We begin with a minibinder of 91 residues, sitting against the strands of its target, a prophage protein. The target sequence may be just one domain of that protein.

Here is the starting design: GPPPRRVTFEMPVPFPLPKKLLDEEGRYNRPGRQQGPDGRWYDLDLTLTRLDDGRVTLRVEMPDVPDDVSDAEALRIMRLAAENFVAILSQ

And here is the target: MKEVKTMLKVTKTRQTTAEFIVIEDKQEKLVKTTVINTGADAVSTVFETLHEPELYAKNRRDMRKHEQELRELRYKIEDEILAELEAENAETD

In silico complex, binder last:
């Protein structure tokens, strides 16, 4: 009788959605949405749509600060995935 | 090489769109961009249109496809962008 083998193959990906919001006259206005897809190889691709170009321009300094914060978050996510990948490679031997 | 190219991708939005993204004429038109696998950014026009029967279509357009990018690759990038935008709409 032939031997049957099984395995569990896990692939982790992460999607991060970020909303850039301006509060004007106590109303939240969605200025930009950014989607970051980070693959199991820790490579990220980005999609974004700019809903309110004029409001972005009026608040450019804050928008750029938030873009920096999001970039740092992306790096943290990439590093976490790399650490998990390295741990998995060490286990396969 | 091939003539200057504009590539368009259209798909239905497969769910009701209850948010008030659409203007009084039933349209949303805004710029977007998608990073391709080559790391390059691709500028896109994103259009939502409410049809007469109430269904919504998404149109993604790349108005100036780079000479070194095939139509097939442009469509792949635009399909990825459409998937990302639909995910935003479904939240």

Whatever we say about binding comes from a prediction of the interface, so structures and outcomes alike are computed, not measured.

The binder lays its second strand alongside a target strand, with backbone hydrogen bonds pairing its P31, R33 and Q35 with the target's L50, E48 and V46. Near one end, binder Y28 and R30 reach target H51; near the other, binder W41 rests on target V46. The binder's first helix brings A81, N84, F85 and I88 against the ring of target F47, where they join Q34 from the second strand and L46 from the third. Each step alters the working design, meaning the best one so far, and is compared with it.

Our first step makes the changes P31→H, P37→K and W41→D, and predicted affinity rises. On the second strand, position 31 keeps its backbone hydrogen bond to target T49 but loses its pairing with L50. On the third, position 41 gives up target V46, while loop position 37 has no stable contact before or after. Binder Y28 loses its hydrogen bonds to the target, and binder R30 trades a bond to the backbone of target H51 for another to the same residue. These contacts do not explain the gain, and we cannot credit any single change. All three enter the working design.

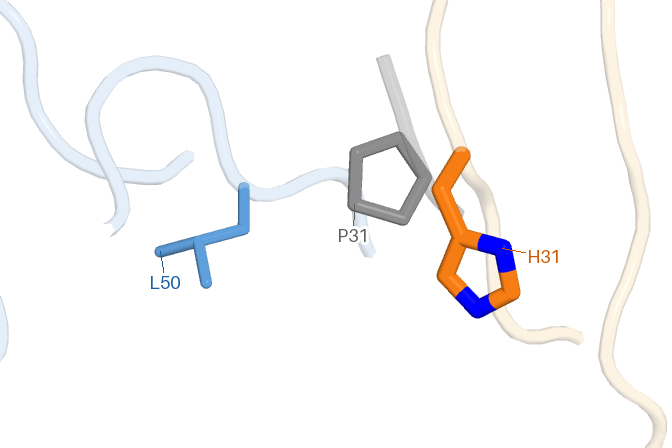
P31→H beside target L50, with the old side chain in gray, the new one in orange and the target in blue. Throughout, dashed lines are the polar contacts of just the one model drawn; the discussion ignores those that don't recur across predictions.

Next comes L46→F, on the third strand, which is predicted to be harmful. Both side chains lie against target F47, but with phenylalanine here, binder N84 no longer touches target V35. Perhaps the larger ring nudges the neighboring helix. We keep the leucine.

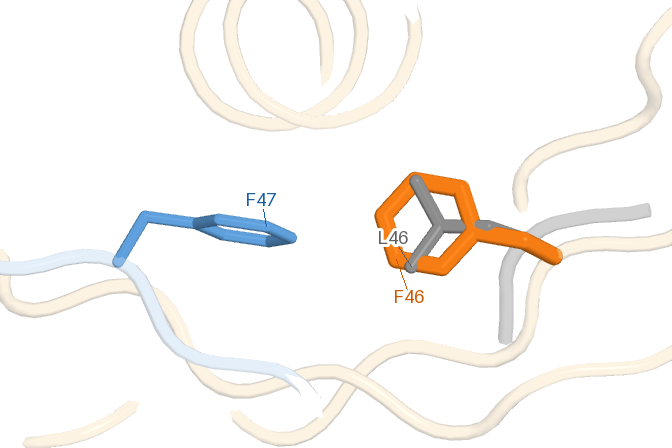
L46→F next to target F47.

Moving to the helix, we take N84→V, and predicted affinity falls steeply. The asparagine fits against target V35 and F47 and hydrogen-bonds to target N37. With valine, the binder cannot be placed reliably, so we have no new contacts to read. Valine's side chain cannot make that hydrogen bond, and its branched shape is less suited to a helix; either could matter. N84 stays.

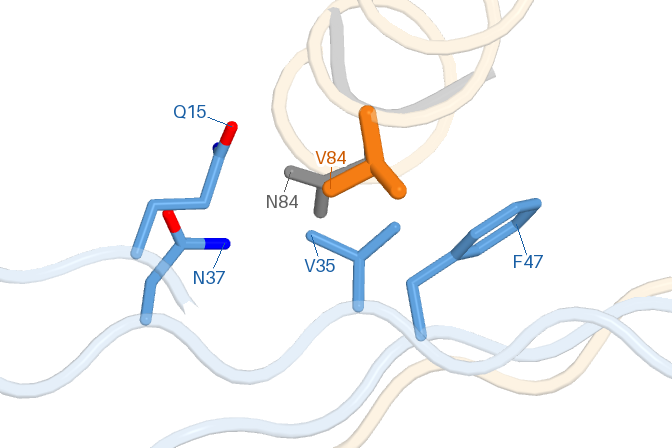
N84→V laid onto the earlier pose, among target Q15, V35, N37 and F47.

Now we combine H31→R, R33→W and Q35→M, all on the second strand. Together they are predicted to be very harmful. The original residues bond through their backbones to target T49, E48 and V46, whereas the variant has no clear position on the target. New side chains can in principle leave backbone bonds intact, so the trouble may be their bulk, though we cannot say whose. We set all three aside.

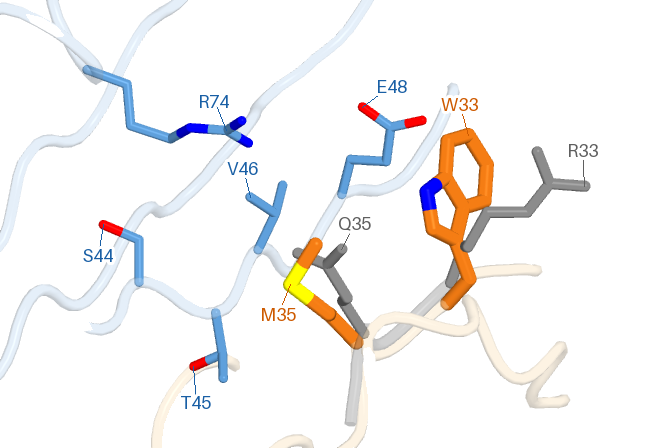
Q35→M and R33→W superimposed on the earlier pose, with target S44, T45, V46, E48 and R74.

With I88→L, in the helix, predicted affinity falls. Isoleucine spans target T33, V35 and F47. Leucine holds the first two but lets go of F47, and binder H31 loses its backbone bond to target T49. The two side chains are equal in size and both hydrophobic, which suggests that the position of the branch matters on this surface. The isoleucine remains.

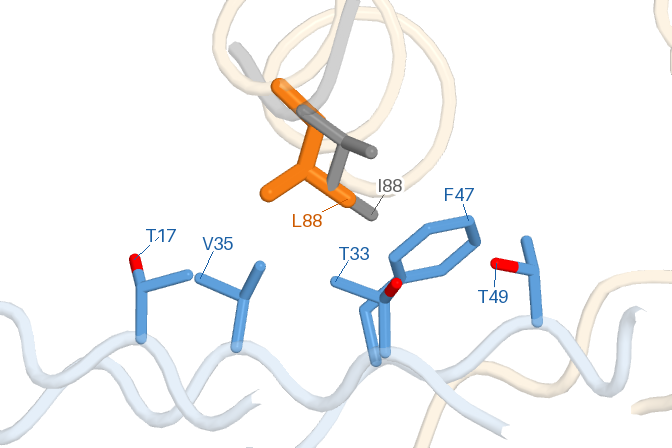
I88→L facing target T17, T33, V35, F47 and T49.

The next step joins R33→E on the strand with N84→K and A87→L in the helix, and brings a large fall in predicted affinity. Beforehand, R33 pairs with target E48, N84 bonds to target N37, and A87 only grazes target Q15. Afterward, no dependable complex emerges. A long, charged lysine may fit poorly in the asparagine's place, but the charge reversal at 33 or the added bulk at 87 could also contribute. None is kept.

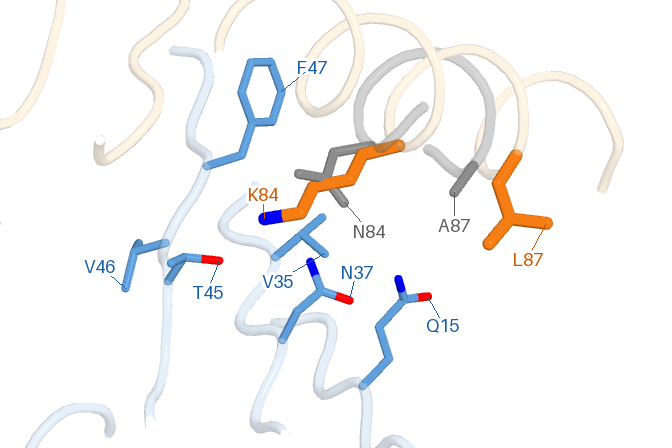
N84→K and A87→L laid onto the earlier pose, near target Q15, V35, N37 and F47.

Then we have A87→V alone, and it is predicted to be helpful. Where alanine hardly reaches target Q15, valine settles against it. Glutamine has a polar tip, but the carbon stem beneath offers a surface for packing, and the extra methyl groups plausibly fill a gap beside it. V87 joins the working design.

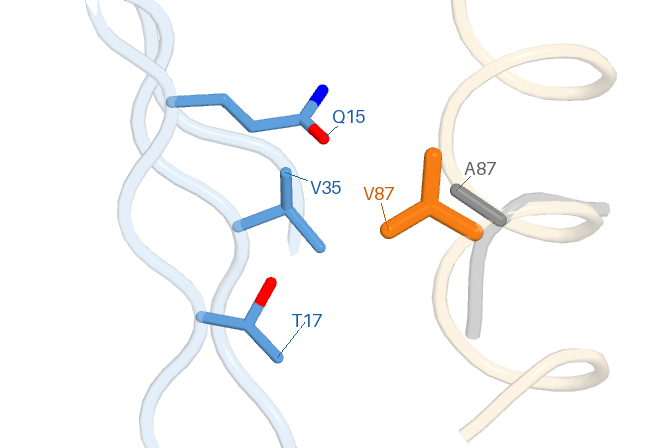
A87→V with target Q15, T17 and V35.

When we make G32→L, I88→G and Q91→N together, predicted affinity falls a long way. In the working design, G32 on the strand skims target F47, E48 and T49, I88 covers target T33, V35 and F47, and the terminal Q91 leans on target T17. The variant's placement is too uncertain to interpret. Glycine at 88 removes a packing side chain and may loosen the helix, while leucine at 32 may crowd the interface, but these effects are not separated. We carry none forward.

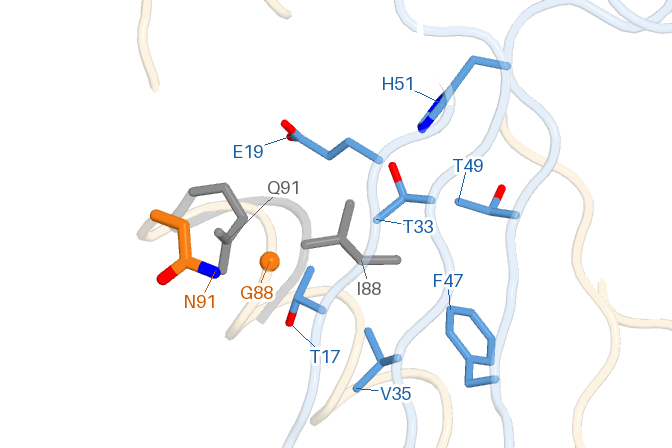
I88→G and Q91→N overlaid on the earlier pose, with target residues including T17, T33, V35 and F47.

The set H31→Y, Q34→E and A81→L is predicted to be strongly harmful. Binder H31 bonds through its backbone to target T49, while Q34 on the strand and A81 on the helix both touch target F47. The altered binder finds no convincing seat. One possible reading is that the space around that ring has little tolerance for a new charge or extra bulk, though the tyrosine could share the blame. The working design stands.

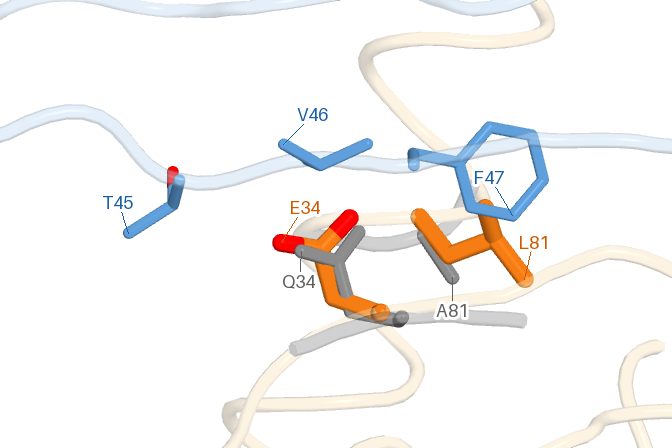
Q34→E and A81→L placed on the earlier pose, beside target T45, V46 and F47.

Take R30→K, L46→P and V87→Q next: predicted affinity falls sharply. The old side chains meet target H51, F47 and Q15, respectively, and the prediction leaves it unclear where the new ones go. Proline lacks the backbone hydrogen that strands use for pairing, so it could disturb the binder's third strand. That remains an inference with two other changes present, and we drop the whole set.

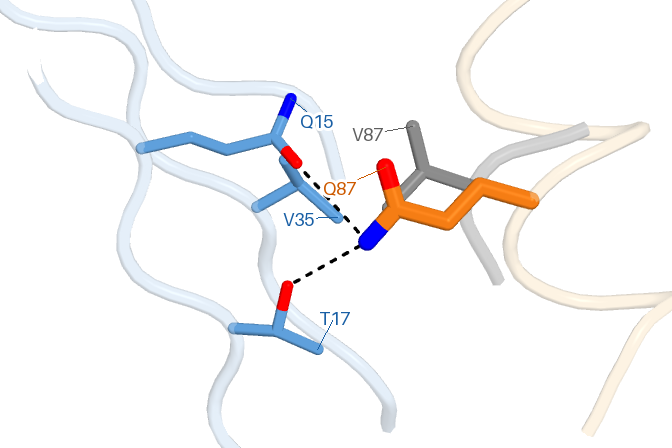
V87→Q near target Q15, T17 and V35.

We return to Q35→M, this time by itself, and it is predicted to be harmless, with no clear gain. The backbone pairing with target V46 survives, and methionine lies across target T45 and V46. So added contact need not raise predicted affinity. It also suggests that this change alone does not account for the earlier fall with H31→R and R33→W. The working design retains Q35.

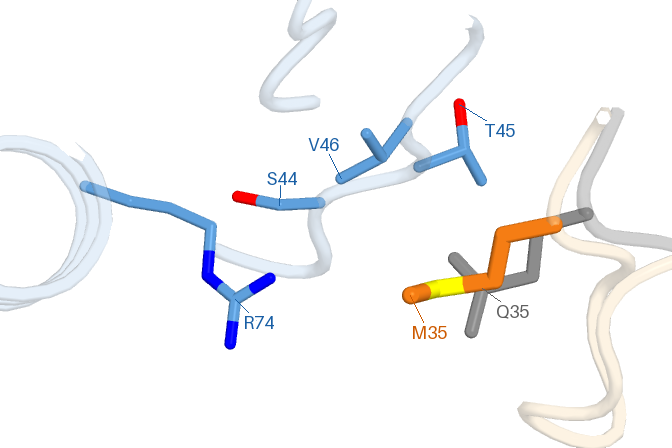
Q35→M alongside target S44, T45, V46 and R74.

For L46→V, V87→T and Q91→V, the prediction is a steep fall in affinity. The shorter side chain at 46 no longer holds target F47, threonine at 87 only brushes target Q15 and T17, and position 91 loses its contact with T17. Packing thins in several places at once, which probably explains the fall without telling us which loss matters most. We leave these changes behind.

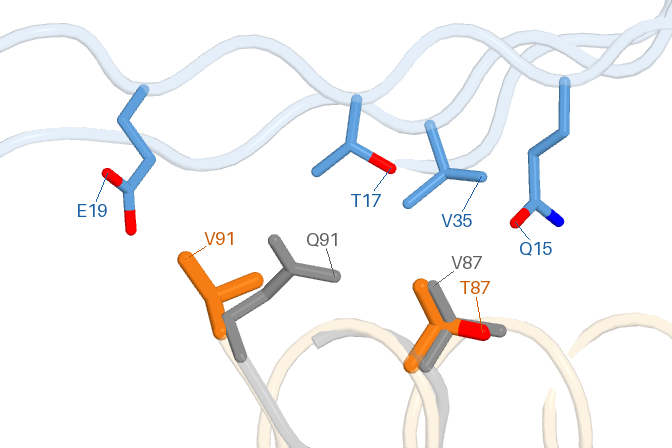
V87→T and Q91→V with target Q15, T17, E19 and V35.

In the helix, F85→Y is predicted to be harmful. Either ring sits against target F47, and the visible loss is elsewhere, in the hydrogen bond from binder R30 to target H51. The added hydroxyl may be awkward in a hydrophobic spot and shift the binder, but the local contacts do not settle this. We stay with phenylalanine.

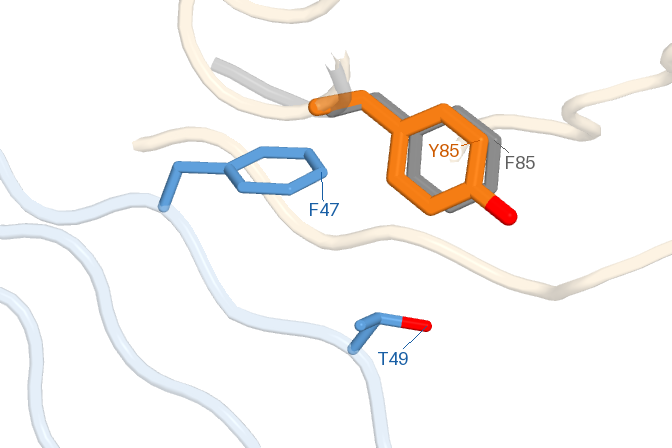
F85→Y beside target F47 and T49.

On the second strand, G36→T makes predicted affinity rise. Glycine has no lasting contact with the target, and threonine comes just within reach of target S44 and T45. So light a touch is hardly an explanation. Threonine favors the extended shape of a strand, whereas glycine is very flexible, so a steadier strand is a reasonable guess. T36 goes into the working design.

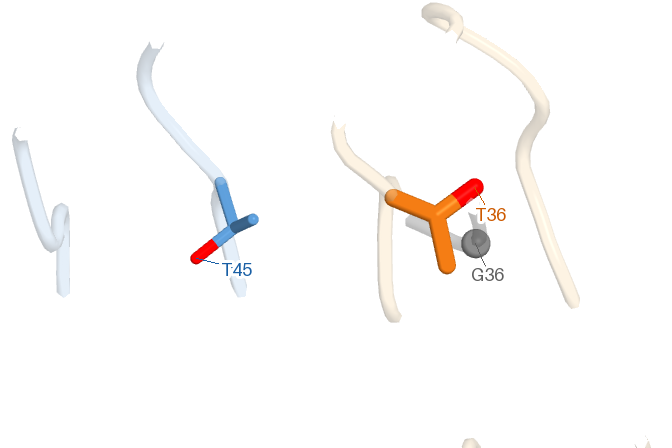
G36→T next to target T45.

Now R30→Y, R33→K and Q91→T arrive together and are predicted to be very harmful. Binder R30 both rests on and hydrogen-bonds to target H51, R33 pairs with target E48, and Q91 touches target T17. We get no trustworthy arrangement for the variant. Losing the arginine's reach toward H51 is one candidate cause, but it is not isolated here. All three original residues stay.

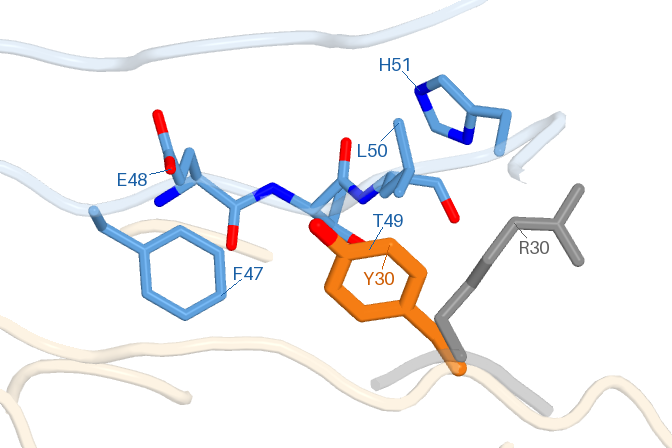
R30→Y laid onto the earlier pose, along the target stretch from F47 to H51.

With K37→M, A81→L and Q91→N, predicted affinity falls heavily. By this point the binder's loop residue K37 forms a salt bridge with target D41 and lies against target V43, while A81 and Q91 still meet target F47 and T17. How the variant would sit is unresolved. Methionine cannot supply the charge for that bridge, and leucine may crowd F47. Both A81→L and Q91→N have appeared in other sets predicted to be harmful, but neither has been tried alone. The working design is unchanged.

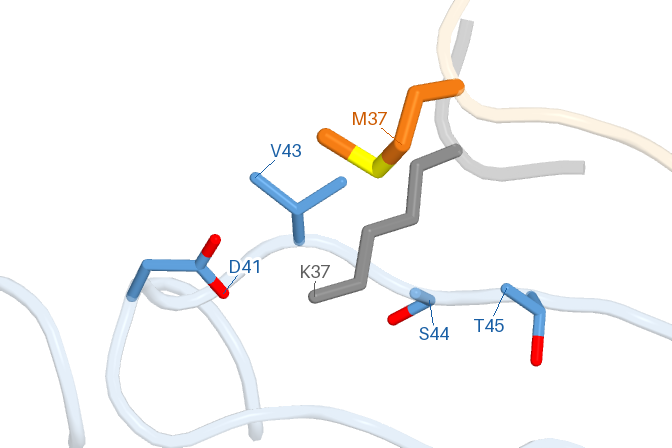
K37→M superimposed on the earlier pose, near target D41, V43, S44 and T45.

Back on the second strand, H31→V leaves predicted affinity about level. Valine makes the same backbone hydrogen bond to target T49 as histidine. Because that contact uses the main chain, it seems able to survive quite a different side chain. With no clear gain, we keep H31.

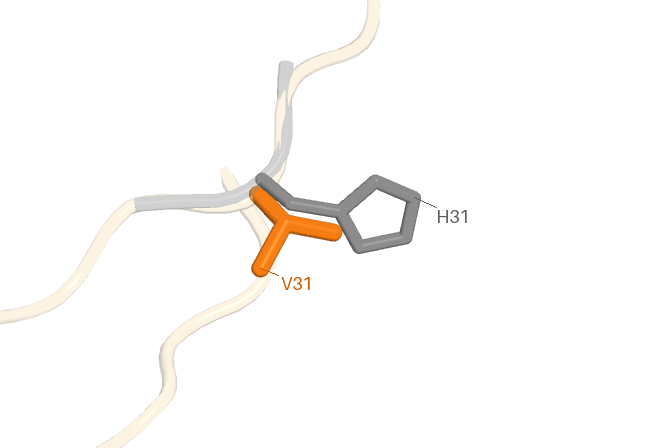
H31→V, with no target residue near enough to be drawn.

Further along that strand, Q34→R is predicted to be severely harmful. Glutamine hydrogen-bonds to the backbone of target V46 and sits against F47. Arginine makes no consistent contact, and the binder as a whole adopts a different pose. Since this is a single change, we can reasonably infer that the longer, charged side chain does not fit where the neutral amide does. Q34 is retained.

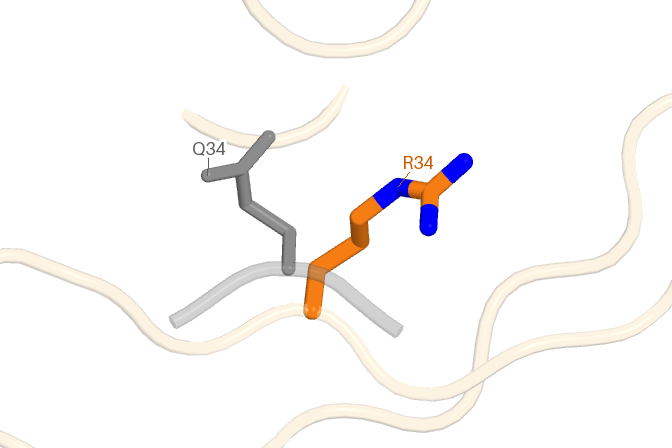
Q34→R with the old binder laid onto the new pose and no target residue near enough to be drawn.

Then we combine H31→L, N84→H and V87→T, and predicted affinity falls by a wide margin. Position 31 keeps its backbone bond to target T49. Histidine at 84 still bonds to target N37 and touches F47, but now presses against N37 instead of V35, and threonine at 87 scarcely meets target Q15. Poorer packing along the helix may be responsible, although no change is isolated. Notice that keeping these hydrogen bonds is not enough to preserve predicted affinity. We do not adopt this set.

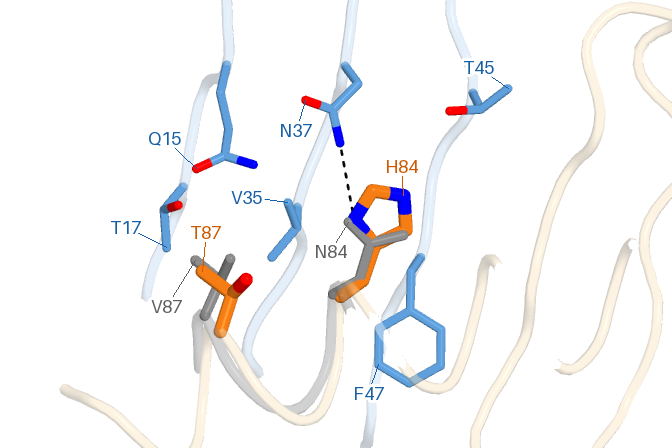
N84→H and V87→T among target Q15, T17, V35, N37, T45 and F47.

The best design overall therefore carries P31→H, G36→T, P37→K, W41→D and A87→V. Its predicted affinity is far above that of the starting design, and its interface is modelled with confidence.

Here is its sequence: GPPPRRVTFEMPVPFPLPKKLLDEEGRYNRHGRQQTKDGRDYDLDLTLTRLDDGRVTLRVEMPDVPDDVSDAEALRIMRLAAENFVVILSQ

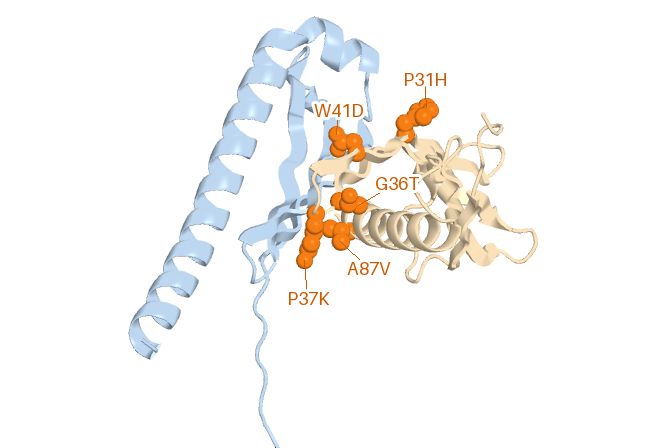
The whole final complex, with the target in pale blue, the binder in pale orange and the side chains that differ from the start as orange spheres.

So what does this target want from a binder? The predictions favor a strand that bonds through its backbone to target V46, E48 and T49, here from binder positions 35, 33 and 31. There is some freedom in those side chains, since methionine at 35 and valine at 31 are each predicted to be harmless. Position 34 favors glutamine, which can both hydrogen-bond and pack, and position 36 favors threonine over glycine. At the ends of this stretch, the best design has R30 meeting target H51 and a positive K37 meeting target D41, though neither is tested alone.

The predictions also favor a close, mostly hydrophobic fit around target F47, with leucine at binder position 46, phenylalanine at 85 and isoleucine at 88. Alanine at 81 belongs to that group, on less direct evidence. Beside it, they favor asparagine at 84, bonding to target N37 while touching V35 and F47, and valine at 87, large enough to reach target Q15.

What they advise against is arginine at 34, valine at 84, and combinations that thin the packing of the helix and third strand against the target. Around target F47, be wary even of substitutions that look conservative, because a larger side chain at 46, an added hydroxyl at 85 and a shifted branch at 88 each lower predicted affinity.